The surface this binder covers is a patch of helix bordered by loops, where exposed leucine, isoleucine and proline side chains lie among acidic residues, asparagines and a pair of neighbouring arginines. It belongs to a Mur ligase family, glutamate ligase domain protein from Ecdysozoa, and the sequence may represent just one domain. All structures and binding effects described here are computed predictions, not measurements.

Target sequence: MLAVAAVVQSLGLDLSKLPLALENFGVTKGRGSIHKAKYNGKCVHLIDDFYNANPASMKAAIRTLGTYSNRRKVALLGDMLELGNESVMFHTKLLDFIIECGTNKVYAVGKFMLELYRILPSNIKGTHFSDTNQPKSDLSNIVQNNDVILVKGSRGMEMNLIVQRFIVEY

Starting binder, a nanobody of 116 residues: QVQLQESGGGLVQAGGSLRLSCVASGRTISTDNVVWFRQAPGKERKFVAAIAGDGTFFAESVKGRFTISRDNAKNTVHLQMNSLKPEDTAVYYCHSYGSDSYPHYWGKGTQVTVSS

Co-folded model of the target and the binder:
Amino acid sequence: MLAVAAVVQSLGLDLSKLPLALENFGVTKGRGSIHKAKYNGKCVHLIDDFYNANPASMKAAIRTLGTYSNRRKVALLGDMLELGNESVMFHTKLLDFIIECGTNKVYAVGKFMLELYRILPSNIKGTHFSDTNQPKSDLSNIVQNNDVILVKGSRGMEMNLIVQRFIVEY
Amino acid sequence: QVQLQESGGGLVQAGGSLRLSCVASGRTISTDNVVWFRQAPGKERKFVAAIAGDGTFFAESVKGRFTISRDNAKNTVHLQMNSLKPEDTAVYYCHSYGSDSYPHYWGKGTQVTVSS
Repeated sequence: MLAVAAVVQSLGLDLSKLPLALENFGVTKGRGSIHKAKYNGKCVHLIDDFYNANPASMKAAIRTLGTYSNRRKVALLGDMLELGNESVMFHTKLLDFIIECGTNKVYAVGKFMLELYRILPSNIKGTHFSDTNQPKSDLSNIVQNNDVILVKGSRGMEMNLIVQRFIVEY
Repeated sequence: QVQLQESGGGLVQAGGSLRLSCVASGRTISTDNVVWFRQAPGKERKFVAAIAGDGTFFAESVKGRFTISRDNAKNTVHLQMNSLKPEDTAVYYCHSYGSDSYPHYWGKGTQVTVSS
């Protein structure tokens, strides 16, 4: 937060816009940025968080999803890359946060997320995908009207390609 | 209307046991995700245990001491709490929700107090 403000000011940019910019990056109140979106006539809310995915930011995003208690909560989670020898443990430990936050369905993308997928409760468990190609074509089976949908994973997982299938109101 | 009612709380000595029940009315919870939370005074509400699909799940602090089960004939979920410690003192809440549905339902809580 403060580092972003300092960069904005050093470039001579208008600081009166900074509160909105910070909200768009999801740095305030622990809520991620949320946008209205449409897919095949279904109206949803997207939390598209493409900041670097690590255990802390992933947990924060899942908690933000949990704050939308009046909607079905869907998480499309891609691998957190570059976590080293404990990668599997970092992915599987998300399970407690998924349950704590009342997540309705989890769709998992990538080889480390396969290990989380394997331990998900059967009625939270959606589908596992090796990459983003299959979920792009399966969105009609994933998305329901009035969903709040989290899409997050490391940049290398290309989770943005899923978001591109939506008409998003920024 | 849908209601969750917790019962079975009370005062117990360290090392003792209690069995909490969450009974639902107005909705069948046999296929719901049912989650127990607890909240100590001045602390955040914390996950304790869940029964979801065919699985049971536990916070690390209670593994091996607590178990969770369904009694679908009575539309009830039980939390069996053994080897209780003073740190387990809290209000315990039952939380229920379906895999593809809104809304989420909460009980009003039952107090558990573990004396040393």

Numbering runs sequentially along each chain and follows no antibody scheme. At the start, the binder's CDR1 loop places Val35 against target Ile99 and hydrogen-bonds to target Asn123. CDR2 covers target Leu95, Ile99 and Pro121, while framework residues Phe37 and Phe47 meet target Glu100. CDR3 spans the target loops Asn70 to Arg72 and Gly102 to Asn104. Each round alters the best design so far, called the baseline, and is judged against it.

Round 1 tries Ser101Arg + Tyr102His in CDR3. Binder Ser101 makes a backbone hydrogen bond to target Asn104, and Tyr102 rests against target Asn70 and Arg71. The pair is predicted to underperform the baseline and is dropped. No reliable pose emerges. An arginine may be unwelcome beside the target's own arginines, but the two changes cannot be separated.

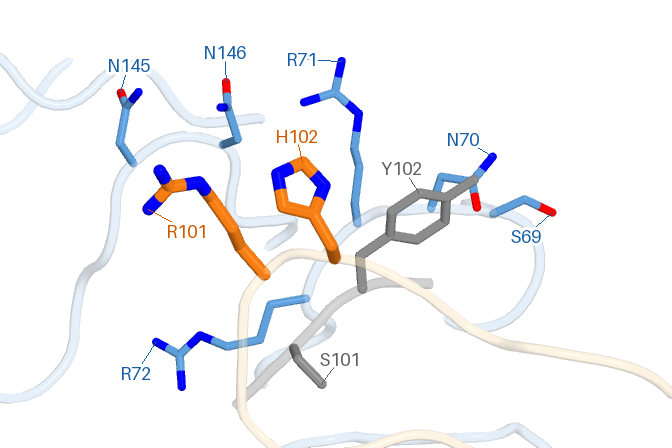
Ser101Arg + Tyr102His near target Asn70, Arg71 and Arg72, with old side chains gray, new ones orange and target residues blue. These views use one predicted model apiece and draw its polar contacts as dashes; the text counts only contacts that most of the models share.

Round 2 tries Phe57Tyr + Tyr102Pro. Phe57 in CDR2 lies over target Leu95, Ile99 and Pro121, and Tyr102 still meets target Asn70 and Arg71. Together the changes stabilize the modelled complex, and both enter the baseline. Tyr57 keeps Ile99 and Pro121, while Pro102 touches Arg71. The contacts alone do not explain the gain. Proline may stiffen CDR3 in a useful shape, though either change could be responsible.

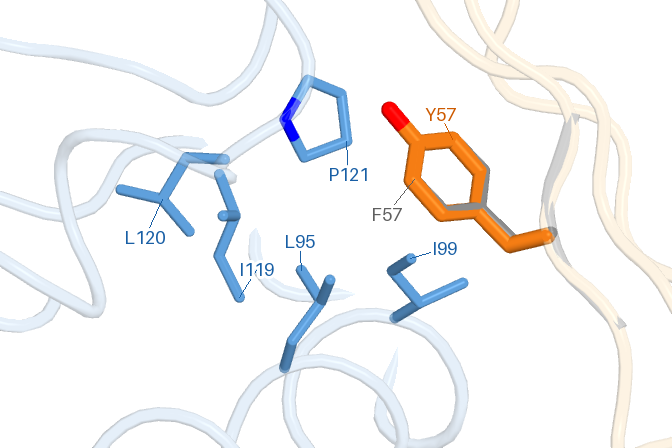
Phe57Tyr beside target Leu95, Ile99 and Pro121, with the old binder laid onto the new pose.

Round 3 combines Phe58His + Gly98Leu. Phe58 in CDR2 has no lasting contact with the target, whereas Gly98 in CDR3 hydrogen-bonds through its backbone to target Asn104. The combination appears to impair predicted binding severely and is discarded. The binder cannot be placed with confidence. Leucine might disturb a backbone shape that glycine allows, or histidine might unsettle CDR2.

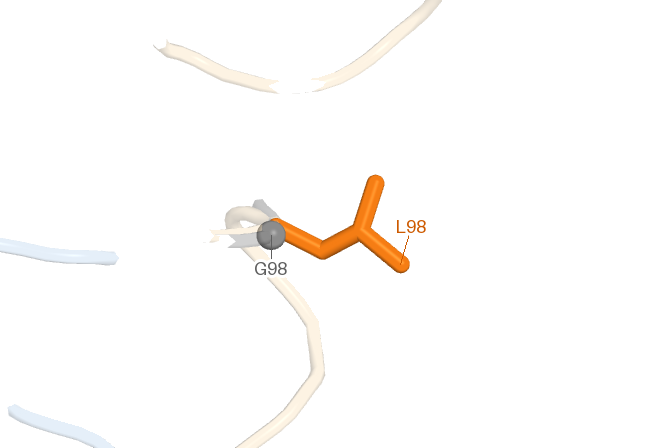
Gly98Leu, with no target residue near enough to be drawn.

Round 4 makes Ala52Ser + Tyr97Leu. Ala52 in CDR2 touches target Pro121. Tyr97 in CDR3 lies along target Gly102, Thr103 and Asn104 and hydrogen-bonds to the Thr103 backbone. This variant is predicted to fall far below the baseline, which stands. Its pose is uncertain. Leucine has neither tyrosine's flat ring nor its hydroxyl, a plausible cost, but a polar serine beside Pro121 may also contribute.

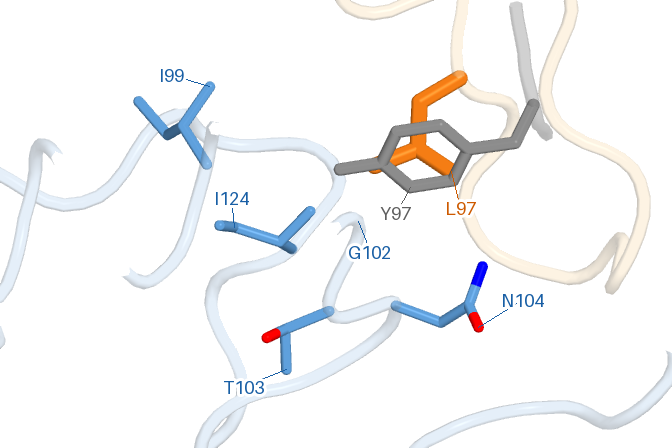
Tyr97Leu among target Ile99, Gly102, Thr103, Asn104 and Ile124.

Round 5 makes Ser101Gly, removing the side chain of the CDR3 serine whose backbone bonds to target Asn104. The computed outcome is a more stable complex, and glycine is carried forward. Gly101 only grazes target Arg72 and Asn104, while binder Pro102 gains contact with target Asn70. Binder Tyr97 loses Asn104, and binder Asp100 loses its salt bridge to Arg72. Since the gain comes despite these losses, glycine's backbone freedom may let the loop turn with less strain just before the proline.

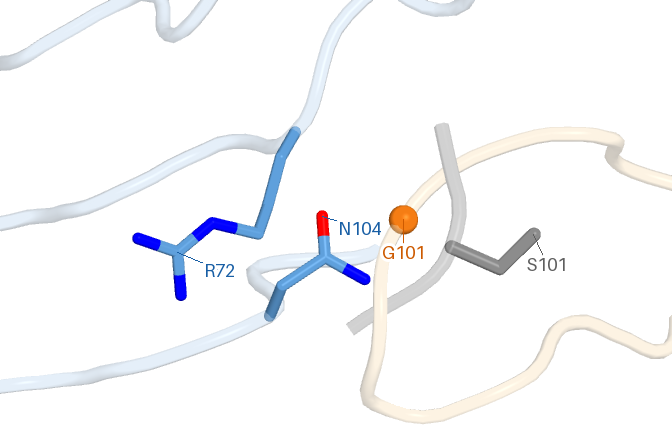
Ser101Gly beside target Arg72 and Asn104.

Round 6 exchanges two tyrosines with Tyr57His + Tyr97Arg. In the baseline, Tyr57 covers target Ile99 and Pro121, and Tyr97 sits on target Gly102. The exchange appears to weaken predicted binding greatly, so both tyrosines stay. There is no dependable structure to inspect. Histidine is smaller and more polar, and arginine is charged and flexible, so either may fit poorly where a broad ring lay.

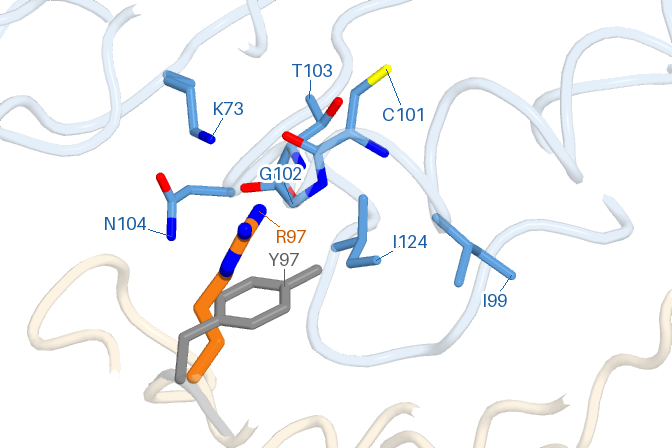
Tyr97Arg laid onto the earlier design's pose, near target Lys73, Gly102, Thr103 and Asn104.

Round 7 tries Ala52Tyr in CDR2, where alanine's methyl group reaches only target Pro121. The variant is predicted to outperform the baseline and replaces it. Tyr52 spans both Ile99 and Pro121 of the target. Elsewhere, binder Phe47 gains a backbone hydrogen bond to target Glu100, and binder Asp54 settles against Pro121 and bonds to the backbone of target Ser122. The ring probably fills space over the hydrophobic patch that alanine left open, helping nearby residues to seat.

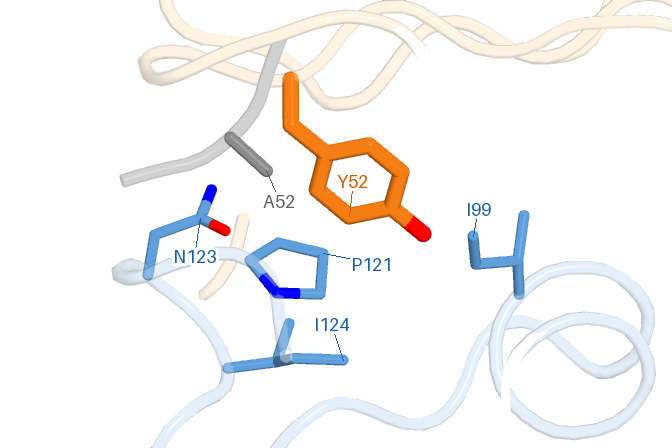
Ala52Tyr with target Ile99, Pro121, Asn123 and Ile124.

Round 8 makes Gly101Asn, at the CDR3 position that lightly brushes target Arg72 and Asn104. The change destabilizes the modelled complex and is not kept. Asn101 finds no consistent partner, although binder His104 gains a hydrogen bond to target Lys73 and contact with target Gly102. Glycine now ranks above both serine and asparagine, suggesting that this position serves the loop's shape more than direct contact.

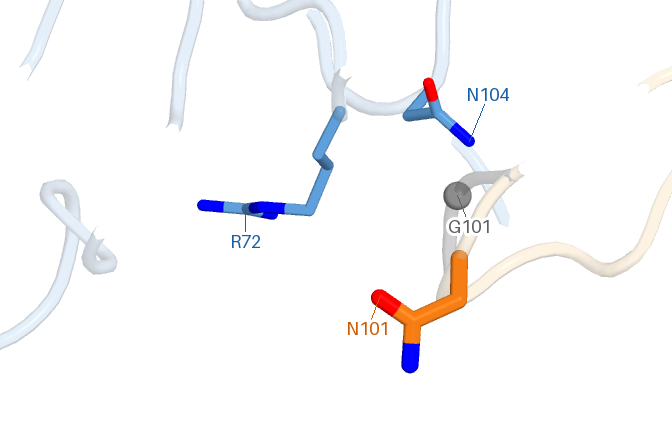
Gly101Asn beside target Arg72 and Asn104.

Round 9 turns to CDR1 with Asn33Asp. Binder Asn33 hydrogen-bonds to target Asn123. The change appears to impair predicted binding sharply, and asparagine remains. No trustworthy pose is found. Aspartate is almost the same size, but its side chain is negatively charged and cannot donate a hydrogen bond. The likely cost is a lost donor, a partly buried charge, or both.

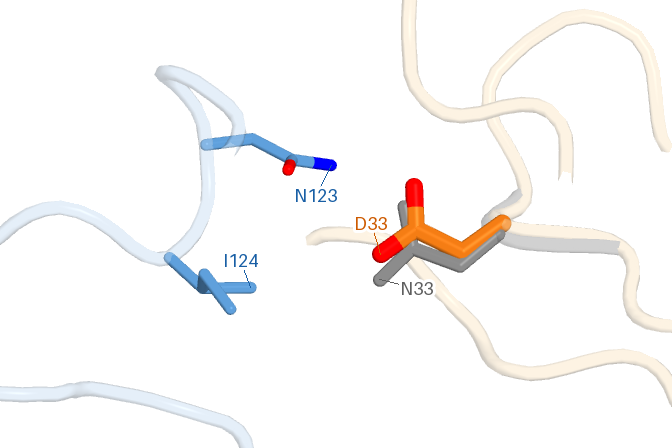
Asn33Asp laid onto the earlier design's pose, beside target Asn123 and Ile124.

Round 10 tries Pro102His in CDR3, where proline leans on target Asn70 and Arg71. Its predicted standing is far below the baseline, so proline stays. His102 only skims target Arg71, Arg72 and Asn104, while binder His104 picks up target Gly102. Proline's compact ring and restricted backbone may hold this turn against the target in a way histidine cannot.

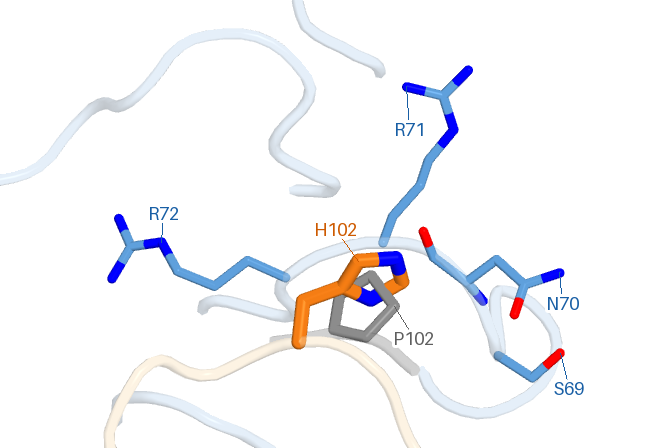
Pro102His along target Ser69, Asn70, Arg71 and Arg72.

Round 11 makes Asp54Asn in CDR2. Asp54 lies against target Pro121 and Ser122, hydrogen-bonding to both the backbone and the side chain of the serine. The computed complex is less stable, and the change is set aside. Asn54 keeps no regular contact with the target. A carboxylate can accept bonds from a backbone NH and a hydroxyl together, an arrangement the neutral amide may support less well here.

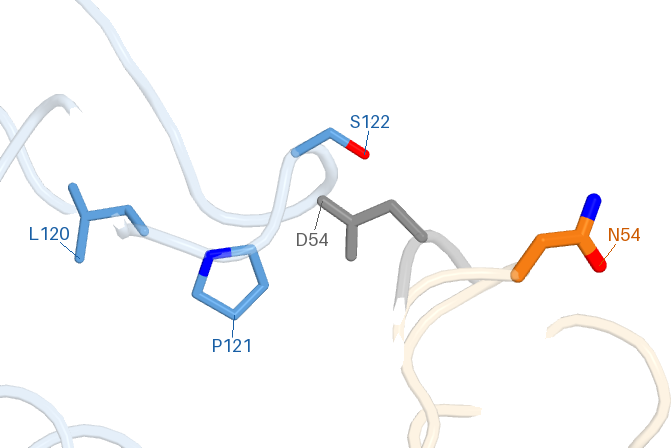
Asp54Asn near target Leu120, Pro121 and Ser122.

Round 12 tries Asp54Glu, keeping the charge but lengthening the side chain that meets target Pro121 and Ser122. This appears to reduce predicted binding, and the baseline holds. Glu54 also lacks a stable contact. Charge alone therefore seems insufficient, as the extra methylene probably carries the carboxylate out of register with the serine.

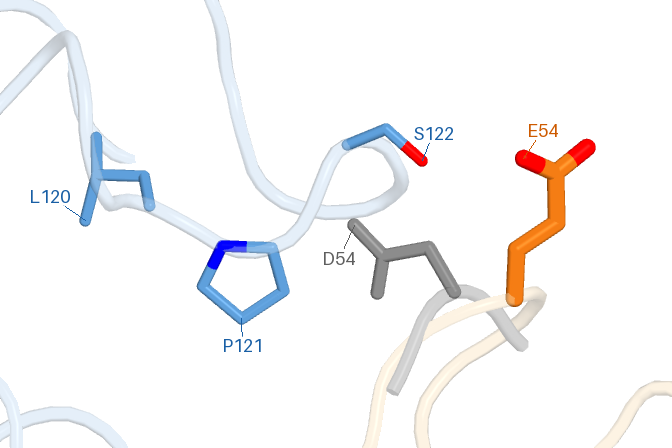
Asp54Glu near target Leu120, Pro121 and Ser122.

Round 13 makes Tyr57Arg in CDR2. In the current baseline, the ring covers target Leu95, Ile99 and Pro121. The variant is predicted to underperform by a wide margin and is dropped. Arg57 retains Ile99 and bonds to the backbone of target Ile119, but gives up Leu95 and Pro121. Binder Phe47 loses its bond to target Glu100, while binder Pro102 gains target Arg72. A new polar bond apparently cannot repay the loss of aromatic cover over hydrophobic side chains.

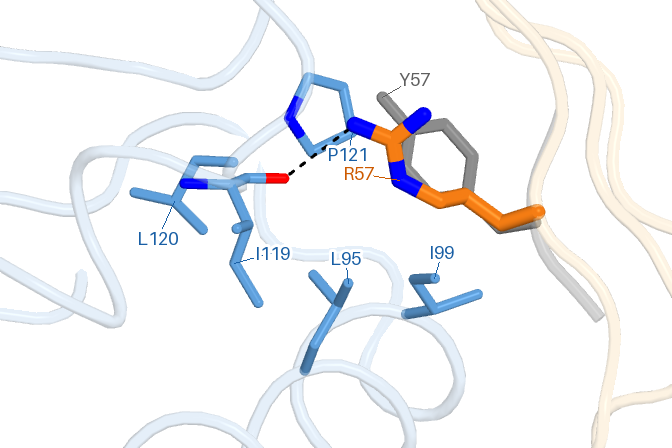
Tyr57Arg with target Leu95, Ile99, Ile119 and Pro121.

Round 14 pairs Asp54Tyr + His104Leu. Asp54 engages target Pro121 and Ser122, and His104 in CDR3 now rests on target Ser69. The pair strongly destabilizes the modelled complex, and neither change is kept. The binding geometry is unresolved. Losing aspartate's bonds would fit the other results at position 54, but the leucine's share is unknown.

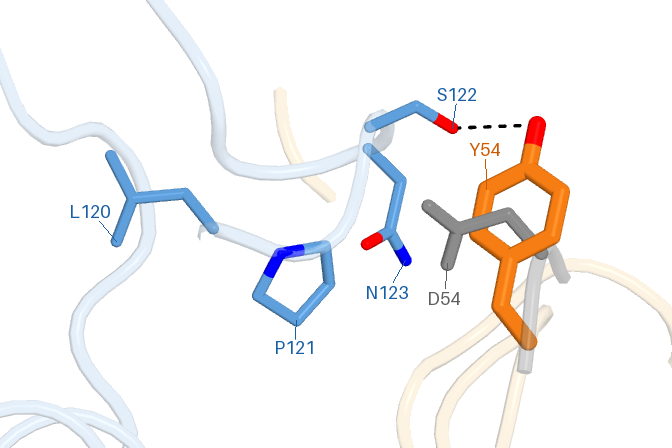
Asp54Tyr beside target Pro121, Ser122 and Asn123.

Round 15 tries Asp100Trp in CDR3, where aspartate now has only glancing contact with target Arg72 and Asn104. The change appears to impair predicted binding, so aspartate stays. Trp100 merely brushes those residues and target Gln144. A large ring probably gains little on this polar edge, and removing a negative charge near Arg72 may add a cost.

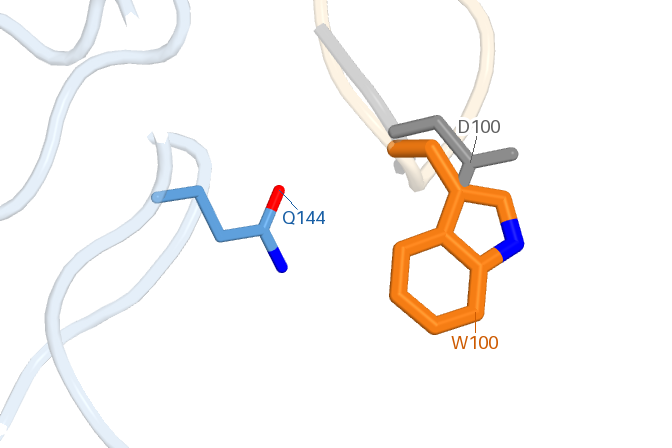
Asp100Trp with target Gln144.

Round 16 makes Gly55Gln, at a CDR2 position with no persistent target contact. The variant is predicted to outperform the baseline and is adopted. Gln55 lies against target Pro121 and hydrogen-bonds to the backbone and side chain of target Ser122, while binder Asp54 gives up those same interactions. Glutamine thus takes over its neighbour's job, perhaps reaching the serine with a more comfortable geometry.

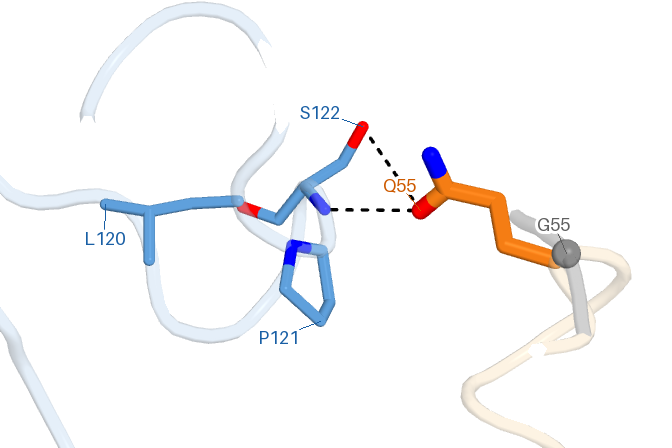
Gly55Gln near target Leu120, Pro121 and Ser122.

Round 17 combines Ala50Ser + Pro102Val. Ala50 in CDR2 just reaches target Ile99, and Pro102 sits against target Asn70 and Arg71. The computed complex is much less stable, and the baseline is retained. No convincing pose results. Valine lacks proline's backbone constraint, and serine brings a hydroxyl toward a hydrophobic residue, so either could be at fault.

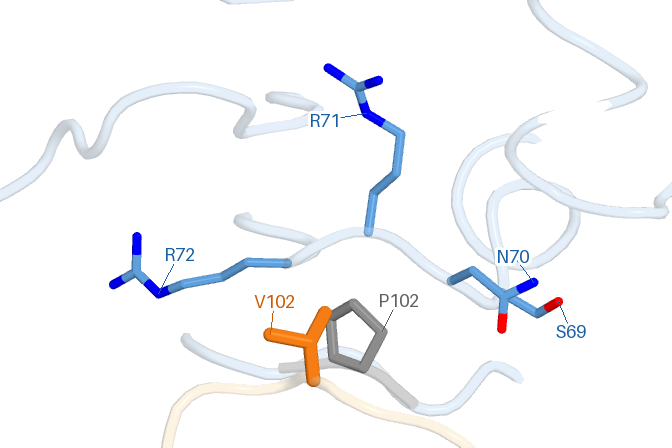
Pro102Val along target Ser69, Asn70, Arg71 and Arg72.

The best design overall is the one from round 16, carrying Ala52Tyr + Gly55Gln + Phe57Tyr + Ser101Gly + Tyr102Pro. It is predicted to bind far better than the starting nanobody, and its interface is modelled with confidence.

Final sequence: QVQLQESGGGLVQAGGSLRLSCVASGRTISTDNVVWFRQAPGKERKFVAAIYGDQTYFAESVKGRFTISRDNAKNTVHLQMNSLKPEDTAVYYCHSYGSDGPPHYWGKGTQVTVSS

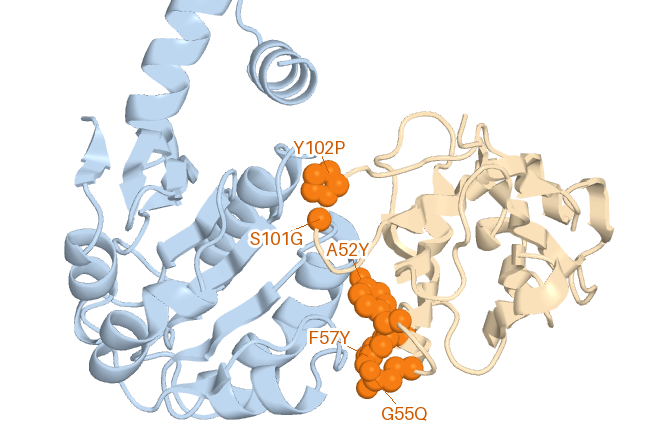
The whole final complex, with the target pale blue, the binder pale orange and side chains that differ from the start as orange spheres.

The predictions favor a binder that covers the target's Leu95, Ile99 and Pro121 with aromatic rings, here Tyr52 and Tyr57, supported by Val35 and Phe47. Around that centre they favor well-placed polar groups: binder Asn33 for target Asn123, and a hydrogen-bonding partner for target Ser122, supplied by Gln55 or, before it, Asp54. The framework also takes part, with Phe37 and Phe47 against target Glu100 and Glu44 in a salt bridge with target Arg63, although no round tests these positions.

In CDR3, the predictions favor glycine at 101 and proline at 102, beside target Asn70 and Arg71. Binder Tyr97 and Gly98 seem worth preserving against target Gly102 and Asn104, with the caveat that they are replaced only in paired changes. The choices to avoid are aspartate at 33, arginine at 57, tryptophan at 100, asparagine at 101, histidine at 102, and changes at 54 that leave target Ser122 without a partner.